A tyrosine set among arginines in a helical stretch marked the binding site on this target, a transcriptional repressor from an unclassified Candidatus Bipolaricaulota organism (the sequence may cover just one domain).

Target sequence: MRHCIIYKVTAGFEDRLRGAGYRLTPARRAVFAVLRQANAALSALEVWRLGRARHSGLGRATVYRTLPLLVRLGLVRALPAPGGVRYRCLEEAAHRLVCRGCGEELPLSGCPADTLAQELSERYGYLVEGHLLEFYGLCPDCQRRMGHEP

Starting minibinder, 76 residues: QKELKIDRGMFYNLIEFALFILKDPNASDEMKKLAKELYDLLMRILETGRFTEDDFEEIQEILDKIAEEEEEQEKQ

Modelled complex:
């Protein structure tokens, strides 16, 4: 019986990399840090441009070398997108409430979707390795501004 | 040994990187040679559908050599 696990990030990027037998280099740290701080999925070129601000010696080939490694280790997800593949860090909270009124995002602690993912894995026999989930609505402040709260 | 999953988007991203180097008039002959090796390896994997741990390490090695060549060009 398999468990579906959202990749929990309490064991840091550093422990995962070392545990897999890879060295933590300044370049790899810069690549992961860019993805960790991003609000959106990034292309390899975007990762490179932003990563040079953290590590001035960061070359493009190093980015293209690092991204497949991070994907293989389950630290980053490659996502199809217009104009090619983009990358998103799985270490960030993958679940958010997004206010359509002001754009603020509230990361969710604890994931109710973990139970759903486990049920889907058992029902269909898939190894569900993770998911991305966002809910859209109105934050309390926007509710008051728009007259939704008594 | 065990076959790895082929992430097609990631493979196409690497192929486009290789092609970018091959089409760059400023890339050195060594850079273009390495890019051709990378391209050929990726295309073979996609055509056969077999992607092994040895293949992954070879991709990493070629990209590491390209990174070394990039550092040499930066000194020019």
């Amino acid at each position: 019986m398999r468990h579906c696990i959202i990749y929990k990030v309490t064991a840091g990027f550093e422990d995962r990399l070392r545990g897999a037998g890879y060295r933590l280099t300044p370049a790899r740290r810069a690549v992961f840090a860019v993805l960790r701080q991003a609000n959106a999925a990034l292309s390899a070129l975007e990762v490179w441009r932003l990563g040079r601000a953290r590590h001035s010696g960061l070359g493009r080939a190093t980015v293209y070398r690092t991204l497949p490694l991070l994907v293989r280790l389950g630290l980053v997800r490659a996502l199809p997108a217009p104009g090619g593949v983009r990358y998103r860090c799985l270490e960030e909270a993958a679940h958010r409430l997004v206010c359509r009124g002001c754009g603020e995002e509230l990361p969710l602690s604890g994931c109710p979707a973990d139970t759903l993912a486990q049920e889907l894995s058992e029902r269909y026999g898939y190894l569900v390795e993770g998911h991305l989930l966002e809910f859209y609505g109105l934050c309390p402040d926007c509710q008051r501004r728009m007259g939704h709260e008594p | 040994q065990k076959e790895l999953k082929i992430d097609r988007g990631m493979f196409y991203n690497l192929i486009e990187f290789a092609l970018f180097i091959l089409k760059d008039p400023n890339a050195s002959d060594e850079m273009k040679k390495l890019a051709k090796e990378l391209y050929d390896l990726l295309m073979r994997i996609l055509e056969t559908g077999r992607f092994t741990e040895d293949d992954f390490e070879e991709i990493q090695e070629i990209l590491d050599k390209i990174a070394e060549e990039e550092e040499e060009q930066e000194k020019q």

That tyrosine, target Y64, lay near R60, R65 and R72 and the nonpolar A61, P68 and V71. The binder met them mainly with helices 1 and 3. All structures and binding effects described here were computed, and none is an experimental finding. Each step made replacements in the template, meaning the best design up to that point.

## Step 1: positions 4, 10 and 20

Together, L4H, M10Y and F20W ranked worse and were dropped. Binder L4, in a loop, had rested on target R72, while in helix 1, M10 had covered target P68 and V71 and F20 had met R60. The variant could not be placed reliably. The larger rings may have fitted poorly, but no single replacement could be blamed.

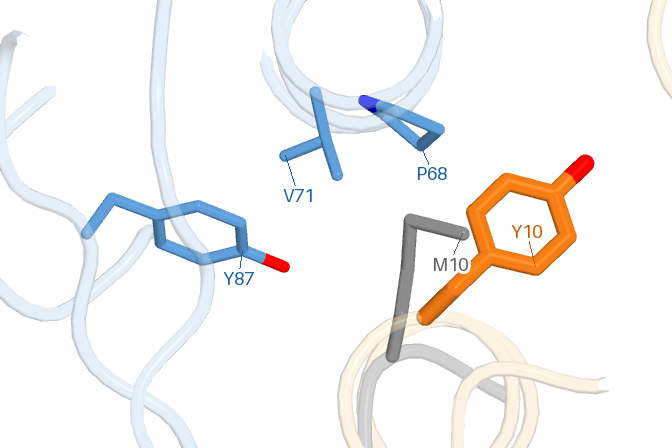
M10Y beside target P68, V71 and Y87, with the old side chain gray, the new one orange and target residues blue. In every panel, a dashed line is a polar contact in that particular model; only those that persist from model to model count as bonds in the text.

## Step 2: positions 14 and 63

L14W with L63I outperformed the starting design in silico and became the template. In helix 1, the tryptophan kept leucine's contact with target P68 but not with Y64. In helix 3, the isoleucine stayed against target R65 and exchanged Y64 for A61. Binder Y12 also reached target P80 and V85, so the benefit may have come from a broader resettling.

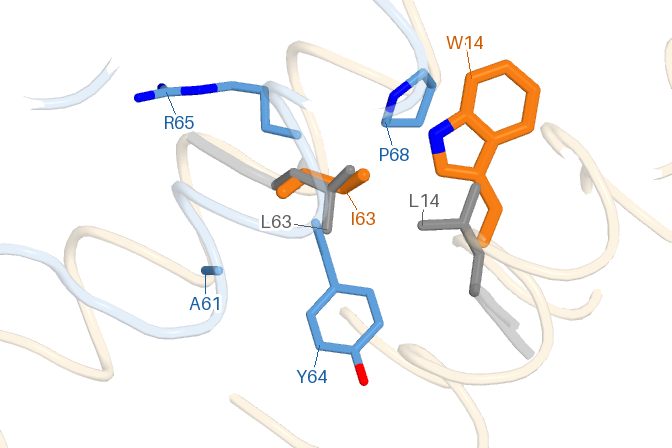
L63I and L14W with target A61, Y64, R65 and P68.

## Step 3: position 14

The reversal W14L was predicted to bind far worse, and tryptophan stayed. Its ring had lain against target P68, and without it no dependable binding arrangement emerged. This particular template apparently relied on the larger side chain.

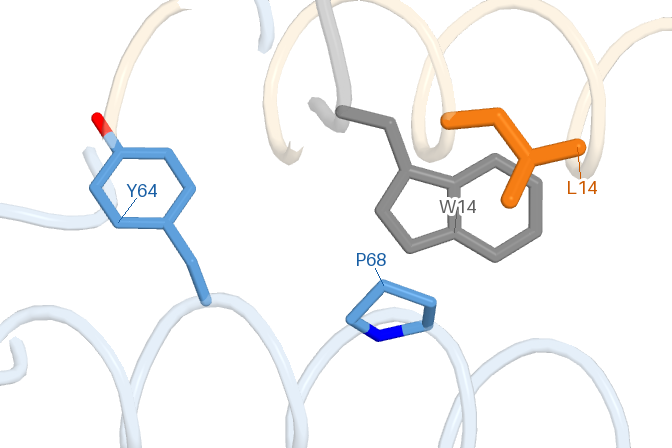
W14L near target Y64 and P68.

## Step 4: positions 24, 53 and 63

D24E, E53D and I63P ranked far worse as a set and were discarded. Binder D24, in a loop, had only grazed target R60. In helix 3, E53 had formed a salt bridge with target R72, and I63 had pressed against A61 and R65. The new complex was too uncertain to read. Proline may have disrupted the helix, and the shorter aspartate may have fallen short of R72.

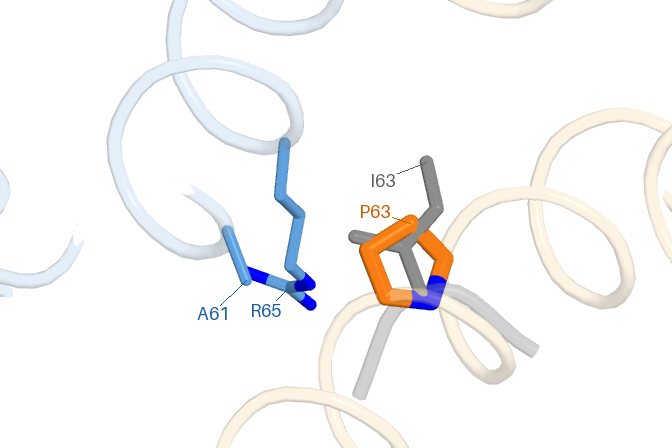
I63P next to target A61 and R65.

## Step 5: position 64

Predicted affinity rose sharply with D64G, which entered the template. The aspartate in helix 3 had packed against target R65 and paired with its charge, whereas glycine hardly touched it. However, binder Q60 gained a hydrogen bond to target R65, N13 one to the Y64 backbone, and E57 a salt bridge to R72. Removing the side chain may have let the helices seat better.

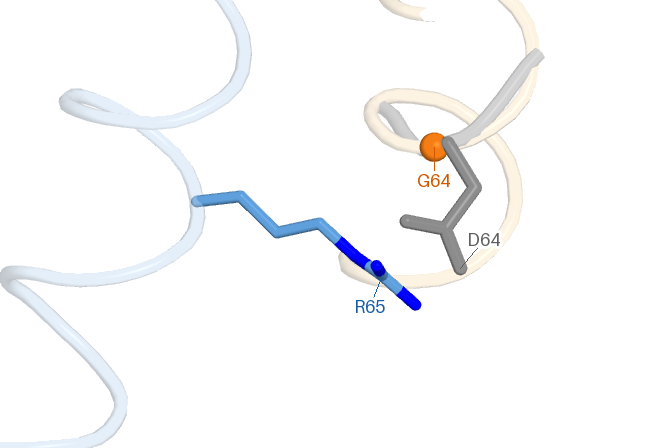
D64G opposite target R65.

## Step 6: position 9

G9V underperformed in silico and was not kept. Glycine in helix 1 had skimmed the target's strand residues, and valine packed against A78, P80 and V85 there. Meanwhile, binder N13 and E16 lost their hydrogen bonds to target Y64, which perhaps outweighed the added packing.

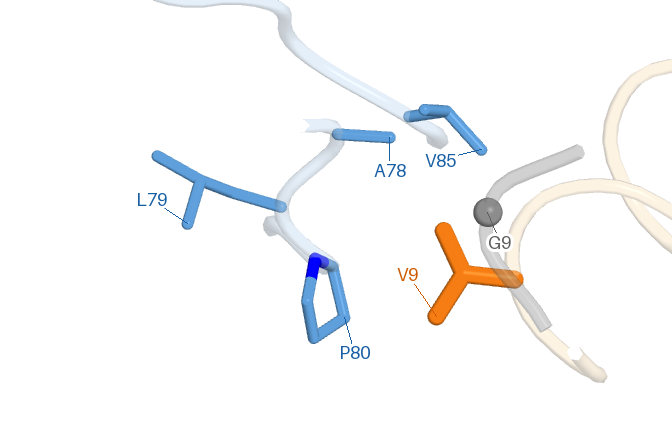
G9V with target A78, L79, P80 and V85.

## Step 7: position 67

A67R was predicted to be very harmful, so alanine remained. That small helix 3 residue had lightly brushed target A61 and T62. Arginine brought a positive charge close to target R65, probably causing repulsion, and the salt bridge from binder E57 to target R72 disappeared.

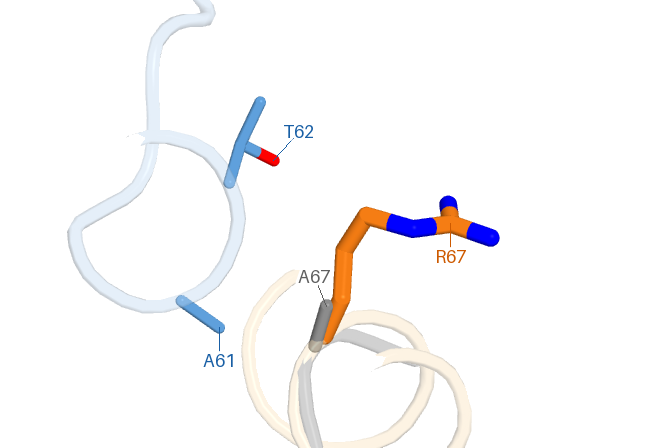
A67R beside target A61 and T62.

## Step 8: positions 9, 13 and 16

G9P, N13D and E16G, all in helix 1, ranked better and were carried forward. Proline reached target A78, P80 and V85, just as valine had, so those contacts alone did not explain the gain. Residue 13 kept its hydrogen bond to target Y87 but shifted from Y64 and P68 to pack on V85 and Y87. Glycine gave up E16's contacts with target Y64, whose backbone now hydrogen-bonded to binder W14.

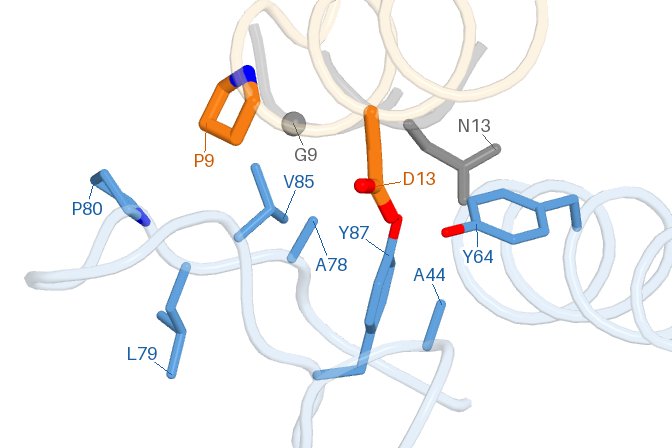
N13D and G9P with target residues including Y64, A78, P80, V85 and Y87.

## Step 9: positions 4 and 66

With L4S and I66M, predicted affinity fell, and the template stood. Serine in the loop retained little of leucine's contact with target R72, and methionine in helix 3 little of isoleucine's with A61. Contacts gained elsewhere apparently did not make up for the looser fit.

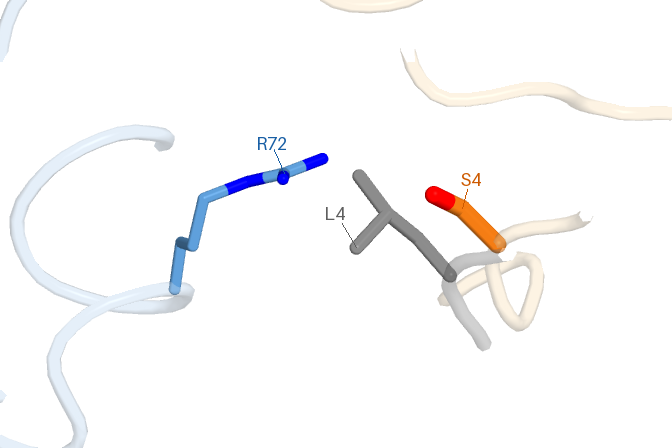
L4S near target R72.

## Step 10: position 70

E70K ranked far worse and was set aside. The helix 3 glutamate had hydrogen-bonded to the backbone of target R60 and A61 and formed a salt bridge with R60. Lysine, which left the binder's placement uncertain, could not accept those bonds and would probably repel the arginine.

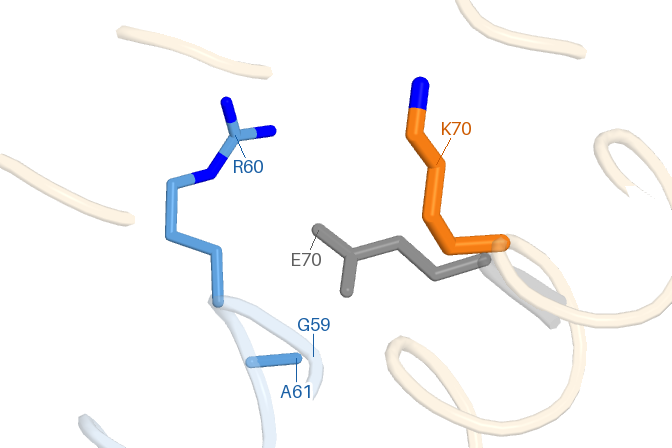
E70K, laid onto the earlier design's pose, with target G59, R60 and A61.

## Step 11: positions 17 and 57

The pair F17A and E57W underperformed badly in silico and was dropped. Binder F17 in helix 1 had covered target A61 and Y64, while E57 in helix 3 had bonded to target Y22 and R72. No credible complex was predicted. Losing the ring at 17 or adding bulk at 57 could each have contributed.

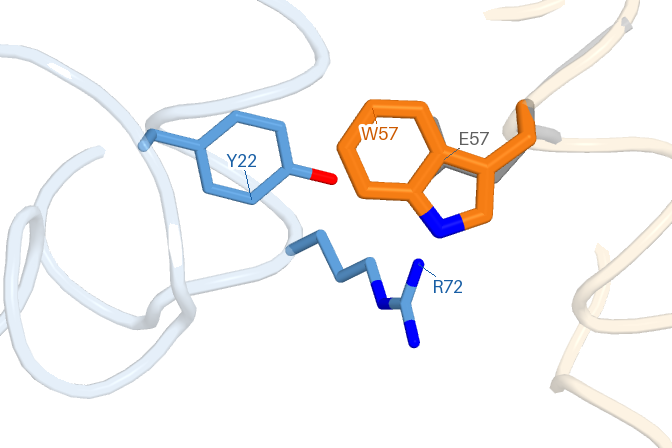
E57W, laid onto the earlier design's pose, with target Y22 and R72.

## Step 12: positions 53 and 66

E53R with I66V was predicted to bind much worse and was not retained. Binder E53 had paired with target R72, and I66 had rested on A61. With no trustworthy placement to inspect, charge repulsion at R72 was the likelier cause, though the smaller valine may have added to it.

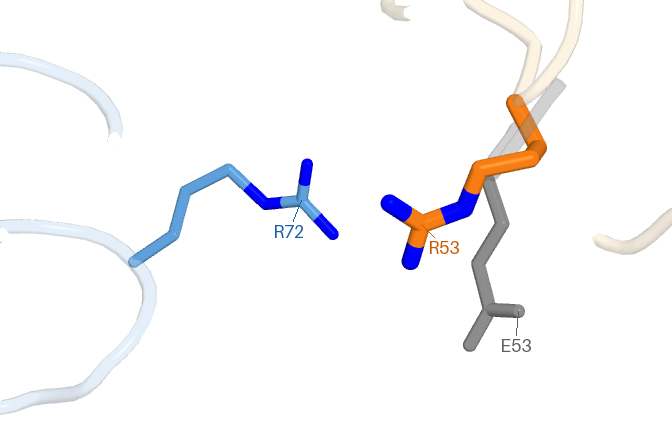
E53R facing target R72.

## Step 13: position 17

F17Y was predicted to be harmless but no improvement, leaving the template unchanged. Both rings lay against target A61 and Y64, suggesting that the hydroxyl added little. Binder E70 lost its salt bridge to target R60 without evident cost.

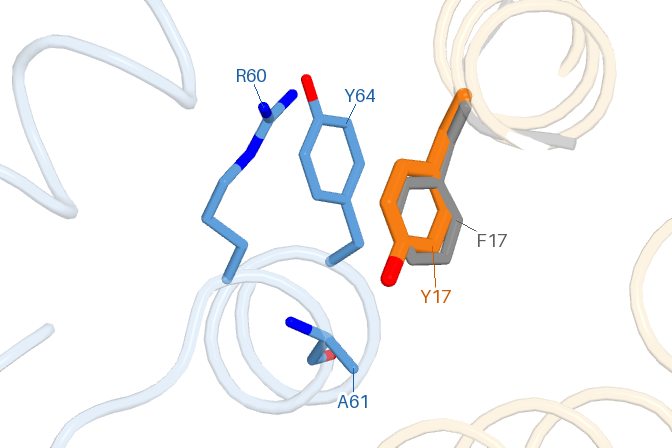
F17Y with target R60, A61 and Y64.

## Step 14: position 10

M10V was predicted to be helpful and joined the template. Valine in helix 1 touched the same target residues as methionine, P68 and V71, and binder D13 gained contact with target Y64. A compact, less flexible side chain may have suited this nonpolar patch, although the contacts did not settle the reason.

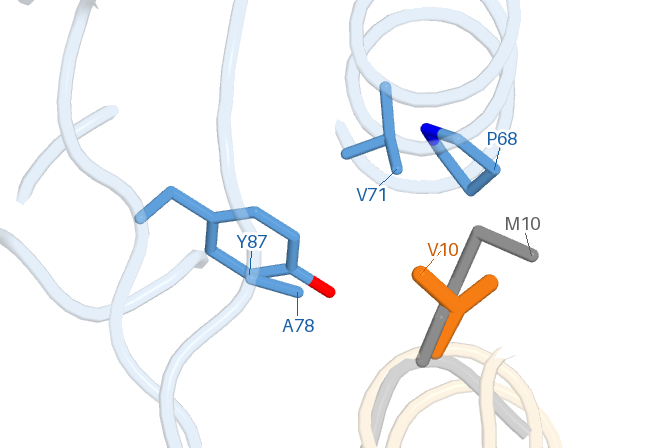
M10V among target P68, V71, A78 and Y87.

## Step 15: positions 14, 17 and 20

The combination of W14L, F17Y and F20E ranked better and became the template. Leucine lost tryptophan's hydrogen bond to the target Y64 backbone but packed on both Y64 and P68, and tyrosine kept the contacts with A61 and Y64. Glutamate turned packing against target R60 into a salt bridge, a plausible but unisolated source of the gain. Since W14L had been very harmful in step 3, its predicted effect seemed to depend on its neighbors.

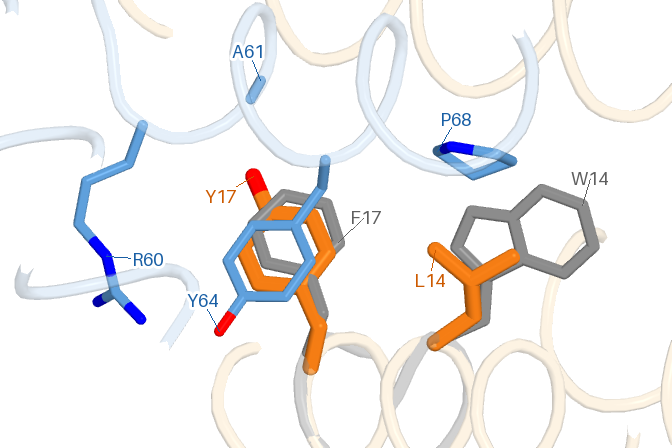
F17Y and W14L with target R60, A61, Y64 and P68.

## Step 16: position 57

E57M ranked about the same, and glutamate was kept. Its hydrogen bond to target Y22 gave way to a glancing methionine contact, suggesting that the bond contributed little.

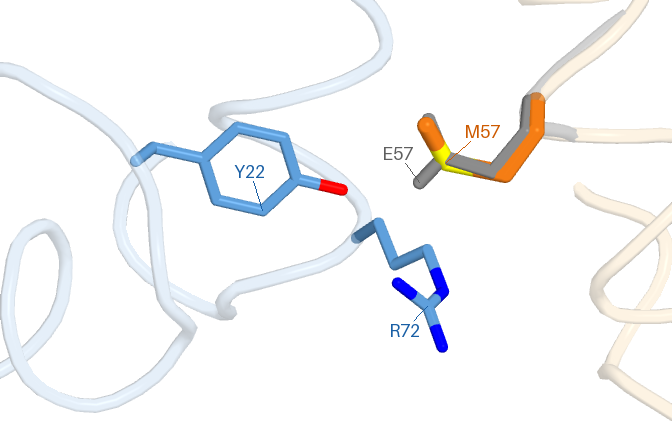
E57M near target Y22 and R72.

## What the predictions favored

The design from step 15 was the best overall, ranking far better than the start with a confidently modelled interface.

Final sequence: QKELKIDRPVFYDLIGYALEILKDPNASDEMKKLAKELYDLLMRILETGRFTEDDFEEIQEIIGKIAEEEEEQEKQ

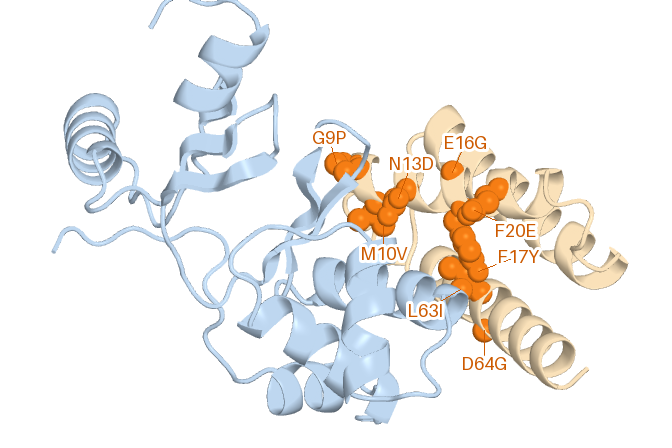
The final complex, with the target pale blue, the binder pale orange and side chains that differ from the start as orange spheres.

The predictions favored a nonpolar center. Binder V10, L14 and an aromatic ring at 17 covered target A61, Y64, P68 and V71, while F56, I63 and I66 packed from helix 3 and L4 rested on R72. Binder P9 and D13, introduced together, met the target's strands.

Polar groups surrounded this center. Binder E20 paired with target R60, E53 paired with R72, and Q60 and E70 hydrogen-bonded to R65 and the A61 backbone, respectively. An acid was not always preferred, since glycine at binder position 64 did far better than aspartate opposite target R65.

The predictions argued against positive charge at binder positions 67 and 70 and valine at 9. Less certainly, because they came with other replacements, they also disfavored arginine at 53, proline at 63, and small side chains at 4 and 17.